# Designing a nanobody against a DUF3224 protein

The target is a DUF3224 domain-containing protein from Actinomycetes.

Target sequence: MSKHATAAFTLDSWDQESVVEQAGGSIGQAAVTKTYSGELTGTSVTRLLFGAGTEDSPGYAGFEIVTADLQGRKGTFMLHHNAARVGDDPDKGFFSLTVLANSGTGDLTGISGSAQITVAADGGHTLDLDYTI

Starting nanobody, numbered sequentially along the chain: EVQLVESGGGLVQAGGSLRLSCAASGSLSSTLVVGWYRQAPGKQRVVVASITSGGSTTYSNSVKGRFTISRDNAKNTVYLQMNSLKPEDTAVYYCWLAKDEYWQYWGQGTQVTVSS

This is the structural model for those sequences.
């Protein structure tokens, strides 16, 4: 049974001390925390690695642990982030945001699915999660 | 694409103050985090201060109590007020923002030199 949840989020912190630059690009890492509101409410912590080979070809990978009430189910789960762009060409980039297998706890045990992040016209950031339990 | 242009750098004596400004070509209200990095000669670029979309500020330990980050979303401008400057603060200061978790933009930098 497929379910859908939409939640807005804001960042509570972005902790990044340095960026490594060398010929051929740049690499950085960050610890990020978020607050979610809406059909998923709670908080998360993320560790991400990001980089760019050229100024218009960024990418990142990371893992996020979400502690939340998801439509009445309380527990934790993890999101696996993996994305890259090549300019404005949608055929050359990718975006993958998935529930990490076997990561659910509590009432979220057995959760699987995938998600999207969108930016509303007013600038707000939204997680759109499609999941099964 | 977002362009960032820093201003307000220069030469100042130790104990003095400077205010850096960063004008953004895009809306700051749609960014996840905006901030300042600096790079001293021969060193890596390191964070100085940042402010998140939720309004939380973060400072490196070396500048806490001396520097203040703020932003004016109506003017699409972020500021760094730098007080009690030390020779160790000498660096190129870069404005930086993350529009989302992977799309980041950098300014060209403004030189700050603190003489003893």
């Amino acid at each position: 049974m497929s379910k859908h949840a939409t939640a807005a989020f804001t960042l509570d912190s972005w902790d990044q001390e340095s960026v490594v630059e060398q010929a051929g690009g740049s690499i950085g890492q960050a610890a990020v925390t978020k607050t979610y509101s809406g059909e998923l409410t709670g908080t998360s912590v993320t560790r991400l690695l990001f980089g760019a080979g050229t100024e218009d070809s960024p990418g990142y990978a990371g893992f996020e642990i979400v502690t939340a009430d998801l439509q009445g189910r309380k527990g934790t789960f993890m999101l696996h982030h993996n994305a890259a762009r090549v300019g404005d060409d949608p055929d050359k980039g990718f975006f993958s945001l998935t529930v990490l297998a076997n990561s659910g706890t509590g009432d979220l045990t057995g959760i699987s699915g995938s998600a999207q992040i969108t930016v509303a016209a007013d600038g707000g950031h939204t997680l759109d999660l499609d999941y099964t339990i | 694409e977002v362009q960032l242009v820093e201003s307000g750098g220069g030469l100042v004596q130790a104990g003095g103050s400077l205010r850096l400004s960063c004008a953004a070509s895009g809306s700051l209200s749609s960014t996840l985090v905006v901030g300042w990095y600096r790079q001293a000669p021969g060193k890596q670029r390191v964070v100085v201060a940042s402010i998140t979309s939720g309004g939380s500020t973060t400072y490196s330990n070396s500048v806490k109590g001396r520097f203040t980050i703020s932003r004016d979303n109506a003017k699409n401008t972020v500021y760094l007020q730098m007080n009690s400057l030390k020779p160790e603060d000498t660096a190129v200061y870069y404005c930086w923002l993350a529009k989302d978790e992977y799309w980041q933009y950098w300014g060209q930098g403004t030189q700050v030199t603190v003489s003893s």

All structures and outcomes here are computed predictions, and none has been confirmed by experiment.

(1) Y102R, in the binder's CDR3, is predicted to be tolerated, and the starting design stays. The tyrosine lies against target Y60, A83 and R85, hydrogen-bonding to R85. Arginine keeps Y60 and reaches target F95, an apparently even exchange.

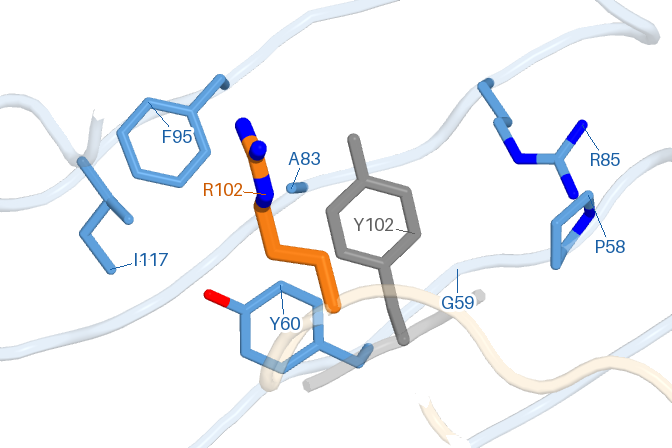
Y102R near target Y60, A83, R85 and F95, with the old side chain gray, the new one orange and target residues blue. Each close-up shows one of several predicted models, with close polar atoms joined by dashes; the text counts only contacts that most of the models share.

(2) S50T, in CDR2, ties in silico and is not kept. Serine and threonine both merely graze target W14, so the extra methyl group probably has little to act on.

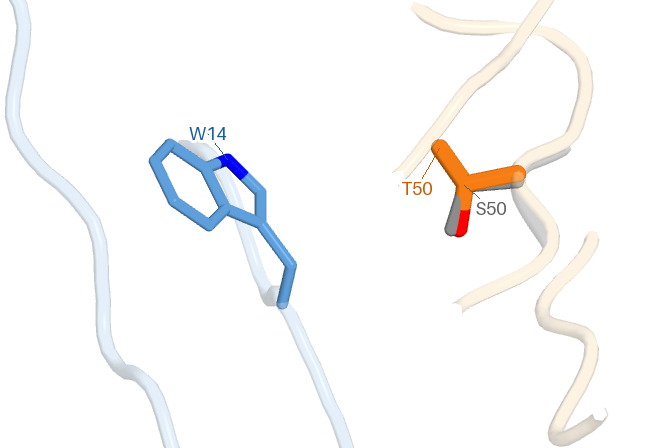
S50T beside target W14.

(3) S30L in CDR1 and A98I in CDR3 together are expected to enhance affinity greatly, giving the best design so far. Where serine only brushes target G123 and H125, leucine rests against V119 and G123. Isoleucine, like alanine, meets target W14, which binder Y102 now also reaches. Burial of more nonpolar surface may outweigh the loss of binder R45's salt bridge to target E21, but neither change can be credited alone.

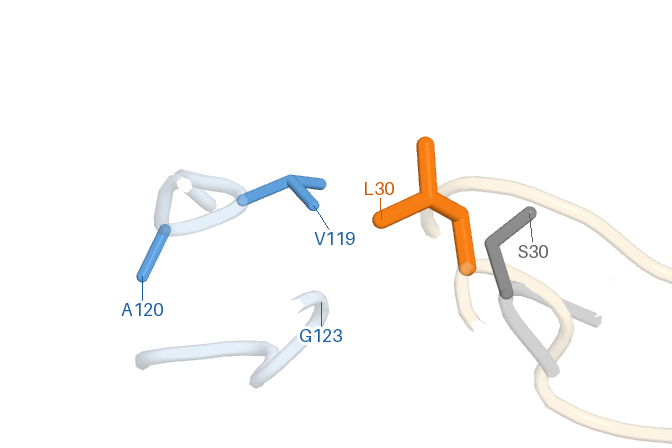
S30L with target V119, A120 and G123.

(4) With S56H in CDR2 and Y102T, the design is far inferior by the score, and both are dropped. Binder S56 hardly reaches target D12. Y102, however, now sits among target W14, K34, L48, Y60 and H81, hydrogen-bonding to K34. Threonine may be too short for this pocket, although the variant cannot be placed reliably on the target.

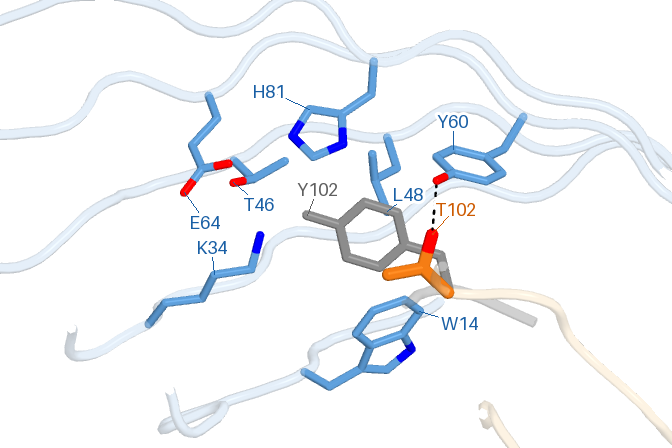
Y102T among target W14, K34, L48, Y60 and H81.

(5) Y102D with W103G is predicted to weaken binding severely, and neither is kept. Binder W103 covers target P58 to Y60 and A83 to R85, next to the Y102 pocket. Removing both rings presumably costs much buried surface, but the modelled arrangement is too uncertain to give new contacts.

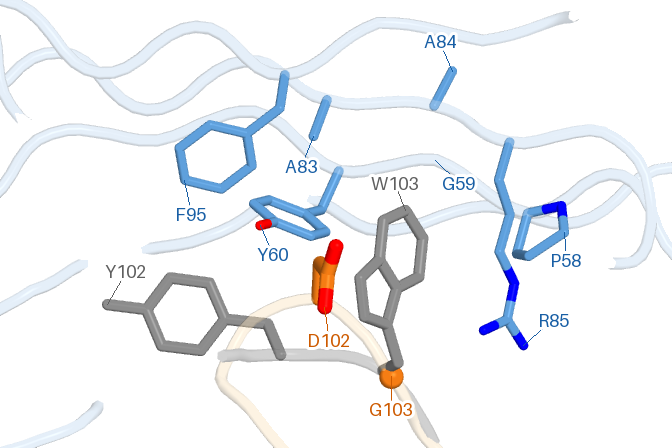
Y102D and W103G laid onto the earlier design's pose, near target P58, Y60, A83 and R85.

(6) S53Y, in CDR2, underperforms in silico, so serine stays. The serine hydrogen-bonds to the backbone of target L11, whereas tyrosine bonds to that of D122. Neighbouring binder T52 loses touch with target D12 and S13, suggesting that the bulky ring unsettles the loop's fit along this strand.

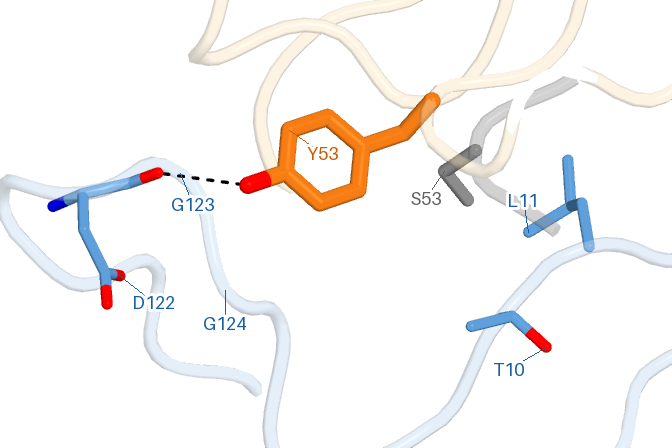
S53Y with target T10, L11 and D122.

(7) L32F, in CDR1, is expected to reduce affinity and is set aside. Both side chains touch target F9, L11 and H125, so these contacts do not explain the result. The rigid ring may shift the binder, since T52 loses target D12 and W103 loses target G59.

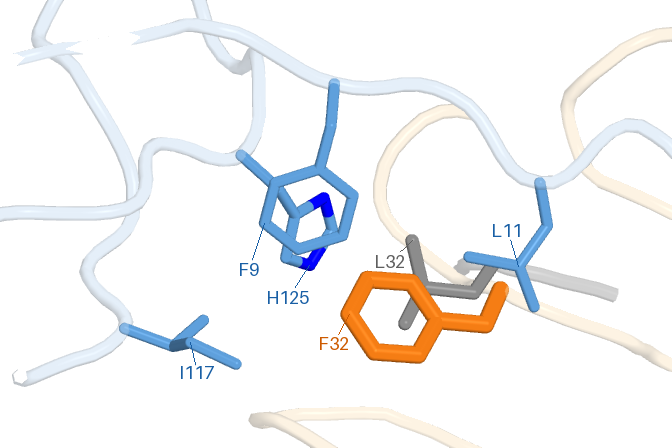
L32F among target F9, L11 and H125.

(8) The pair G54R, in CDR2, and Y102F is predicted to be damaging and is not carried forward. Arginine leans on target T10 but lacks glycine's backbone hydrogen bond to L11, and binder T52 and S53 also lose their bonds to that backbone. Phenylalanine fills the tyrosine's pocket but has no hydroxyl for target K34. Either loss could matter.

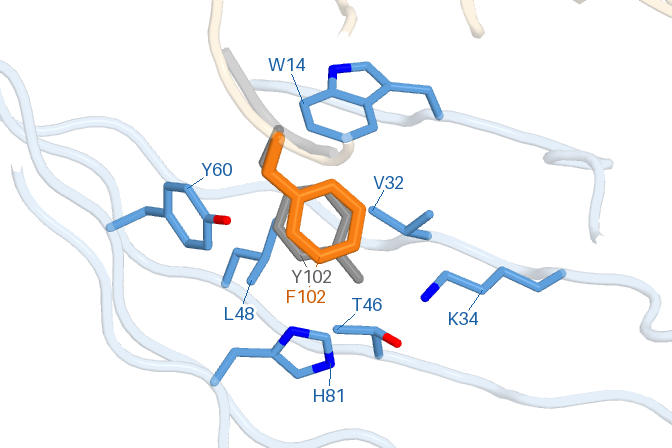
Y102F surrounded by target W14, K34, L48, Y60 and H81.

(9) Combining L32S with I98M underperforms by a wide margin in silico, and both are discarded. Serine keeps target L11 but gives up F9 and H125, plausibly leaving a hydrophobic patch uncovered. Methionine still meets target W14, though it is more flexible than isoleucine. Binder G54 also loses its backbone bond to target L11.

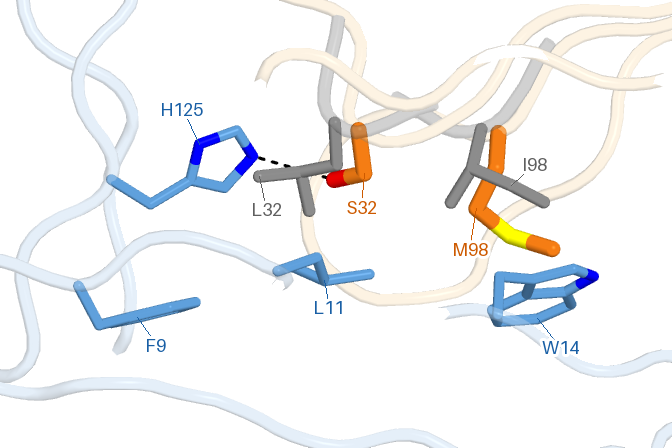
L32S and I98M with target F9, L11, W14 and H125.

(10) V33M, in CDR1, is predicted to strengthen binding and joins the best design so far. Valine contacts target W14, while the longer methionine spans S13 and W14. Binder I98 gains target L11, Y37 gains Q16, and D100 forms a salt bridge with R85. These additions seem to outweigh binder T52's withdrawal from target L11 and D12.

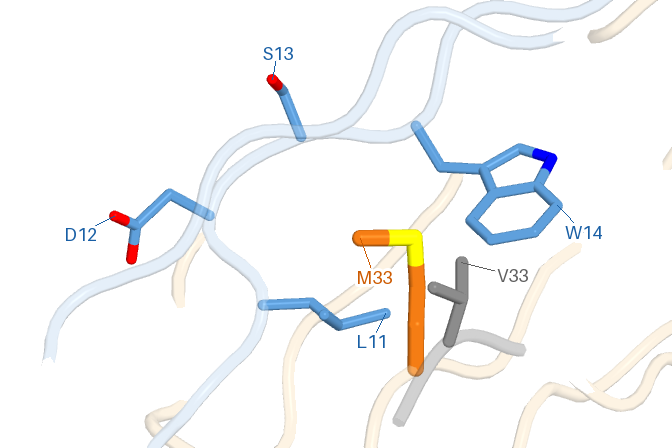
V33M along target L11, D12, S13 and W14.

(11) E101R and Y105W, both in CDR3, give a design that is inferior by the score and is not kept. Glutamate forms a salt bridge with target K34, despite lying near the like-charged E64. Arginine loses K34 and F9, lying instead against target F95 and I117 and bonding to the I117 backbone. Tryptophan touches target R85 without the tyrosine's hydrogen bond, and binder D100 loses its bridge to R85. The lost polar pairings are a likely cause.

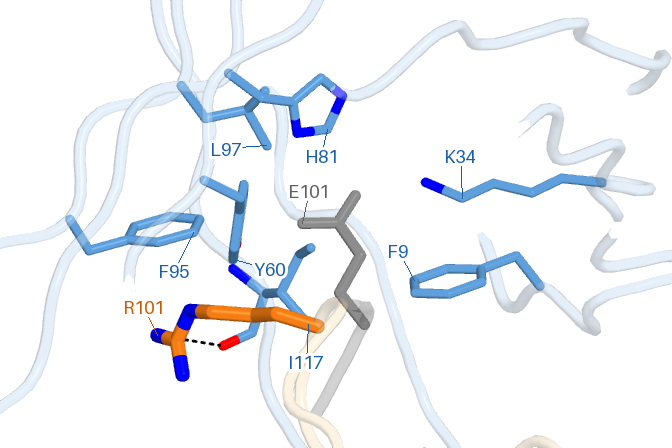
E101R near target F9, K34, F95 and I117.

(12) In CDR1, S29N with L30S outperforms the best design so far in silico and replaces it. Asparagine, like serine, only skims target D122 and G123, and the restored S30 touches G123 as leucine does. The contacts leave the gain unexplained, but leucine at position 30 is evidently dispensable here.

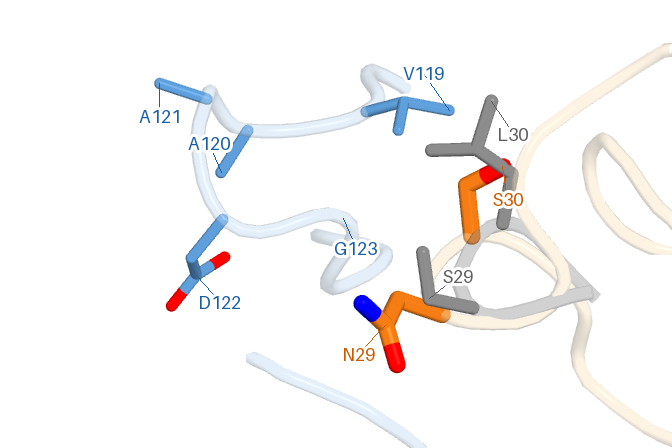
S29N and L30S beside target V119, D122 and G123.

(13) The CDR3 changes K99T and Y102M are expected to reduce affinity sharply, and both are dropped. Lysine has only marginal contact with target H125, and threonine has no consistent partner. Methionine retains target W14, L48 and Y60 but loses V32, H81 and the tyrosine's hydrogen bonds to K34 and T46. A poorly filled pocket is plausible, though the changes are not separated.

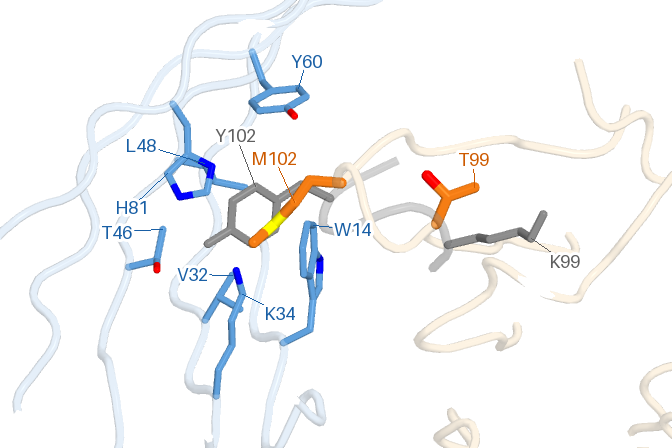
K99T and Y102M with target W14, K34, T46, L48 and Y60.

(14) Y102K alone is predicted to be highly damaging, so tyrosine stays. Lysine touches target Y60 and hydrogen-bonds to H81, but abandons the rest of the pocket. A slim, positive chain probably substitutes poorly for a ring beside target K34. Arginine is tolerated in design 1, but there residue 102 occupies a different site.

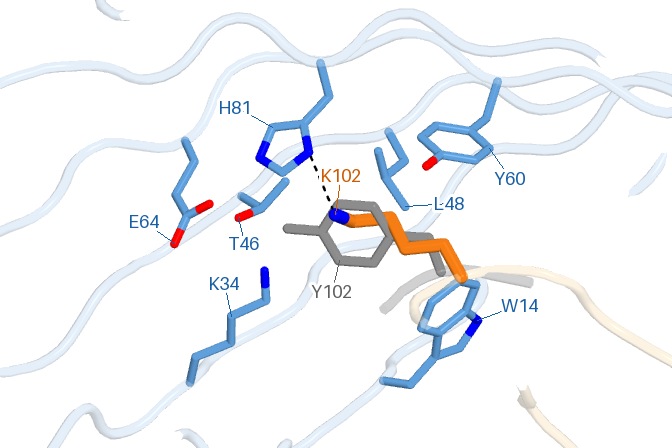
Y102K among target W14, K34, Y60 and H81.

(15) I98A with E101P falls far behind in silico, and neither is retained. Alanine keeps target W14 but no longer reaches L11. Proline contacts target F95 and I117, forfeiting glutamate's salt bridge to K34 and hydrogen bond to H81. It may also distort the loop, as binder Y102 loses target V32 and its bond to T46.

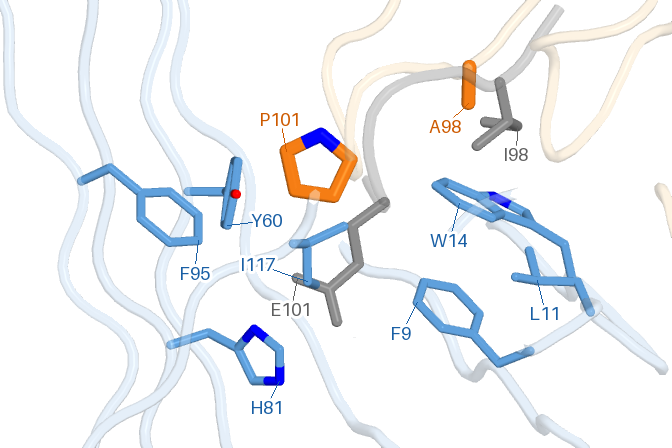
I98A and E101P with target L11, W14, H81, F95 and I117.

(16) S30V together with M33S is predicted to weaken binding greatly, leaving the best design so far unchanged. Valine trades target G123 for V119 and bonds through its backbone to H125. Serine at 33 has no stable contact where methionine covers target S13 and W14. Uncovering that surface may be costly, though valine could share responsibility.

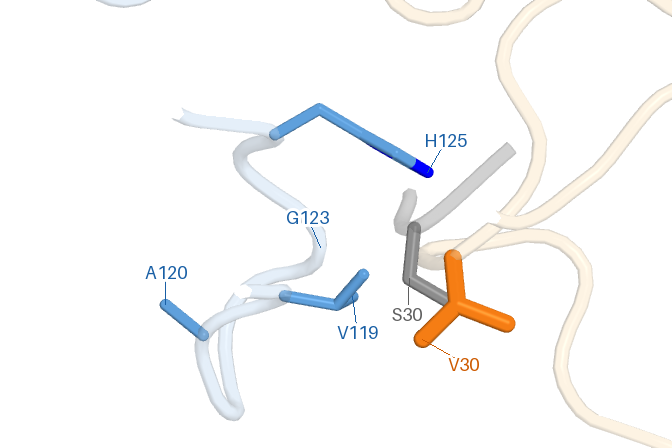
S30V near target V119, G123 and H125.

The best design overall is design 12, which differs from the start by S29N, V33M and A98I. It is far superior to the start by the score, and its interface is predicted with confidence.

Final sequence: EVQLVESGGGLVQAGGSLRLSCAASGSLNSTLMVGWYRQAPGKQRVVVASITSGGSTTYSNSVKGRFTISRDNAKNTVYLQMNSLKPEDTAVYYCWLIKDEYWQYWGQGTQVTVSS

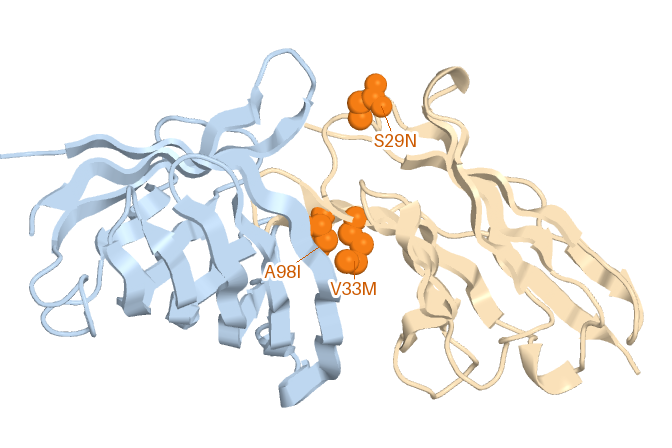
The final complex, with the target pale blue, the binder pale orange and the side chains that differ from the start as orange spheres.

Against this target, the predictions favor substantial nonpolar side chains around target F9, L11 and W14: methionine over valine at binder position 33, leucine over phenylalanine at 32, and isoleucine at 98, whose support comes only from paired changes. In CDR3 they favor tyrosine at 102, filling the pocket and hydrogen-bonding to target K34 and T46. Contacts and paired changes also support glutamate at 101 opposite target K34, and tryptophan at 103 across target P58 to Y60 and A83 to R85. Small polar residues suffice at binder positions 29 and 30.

The predictions argue against stripping the rings from binder 102 and 103, removing the negative charge at 101, shrinking 32, 33 or 98, and adding bulk at 53 or 54 beside the target's L11 backbone.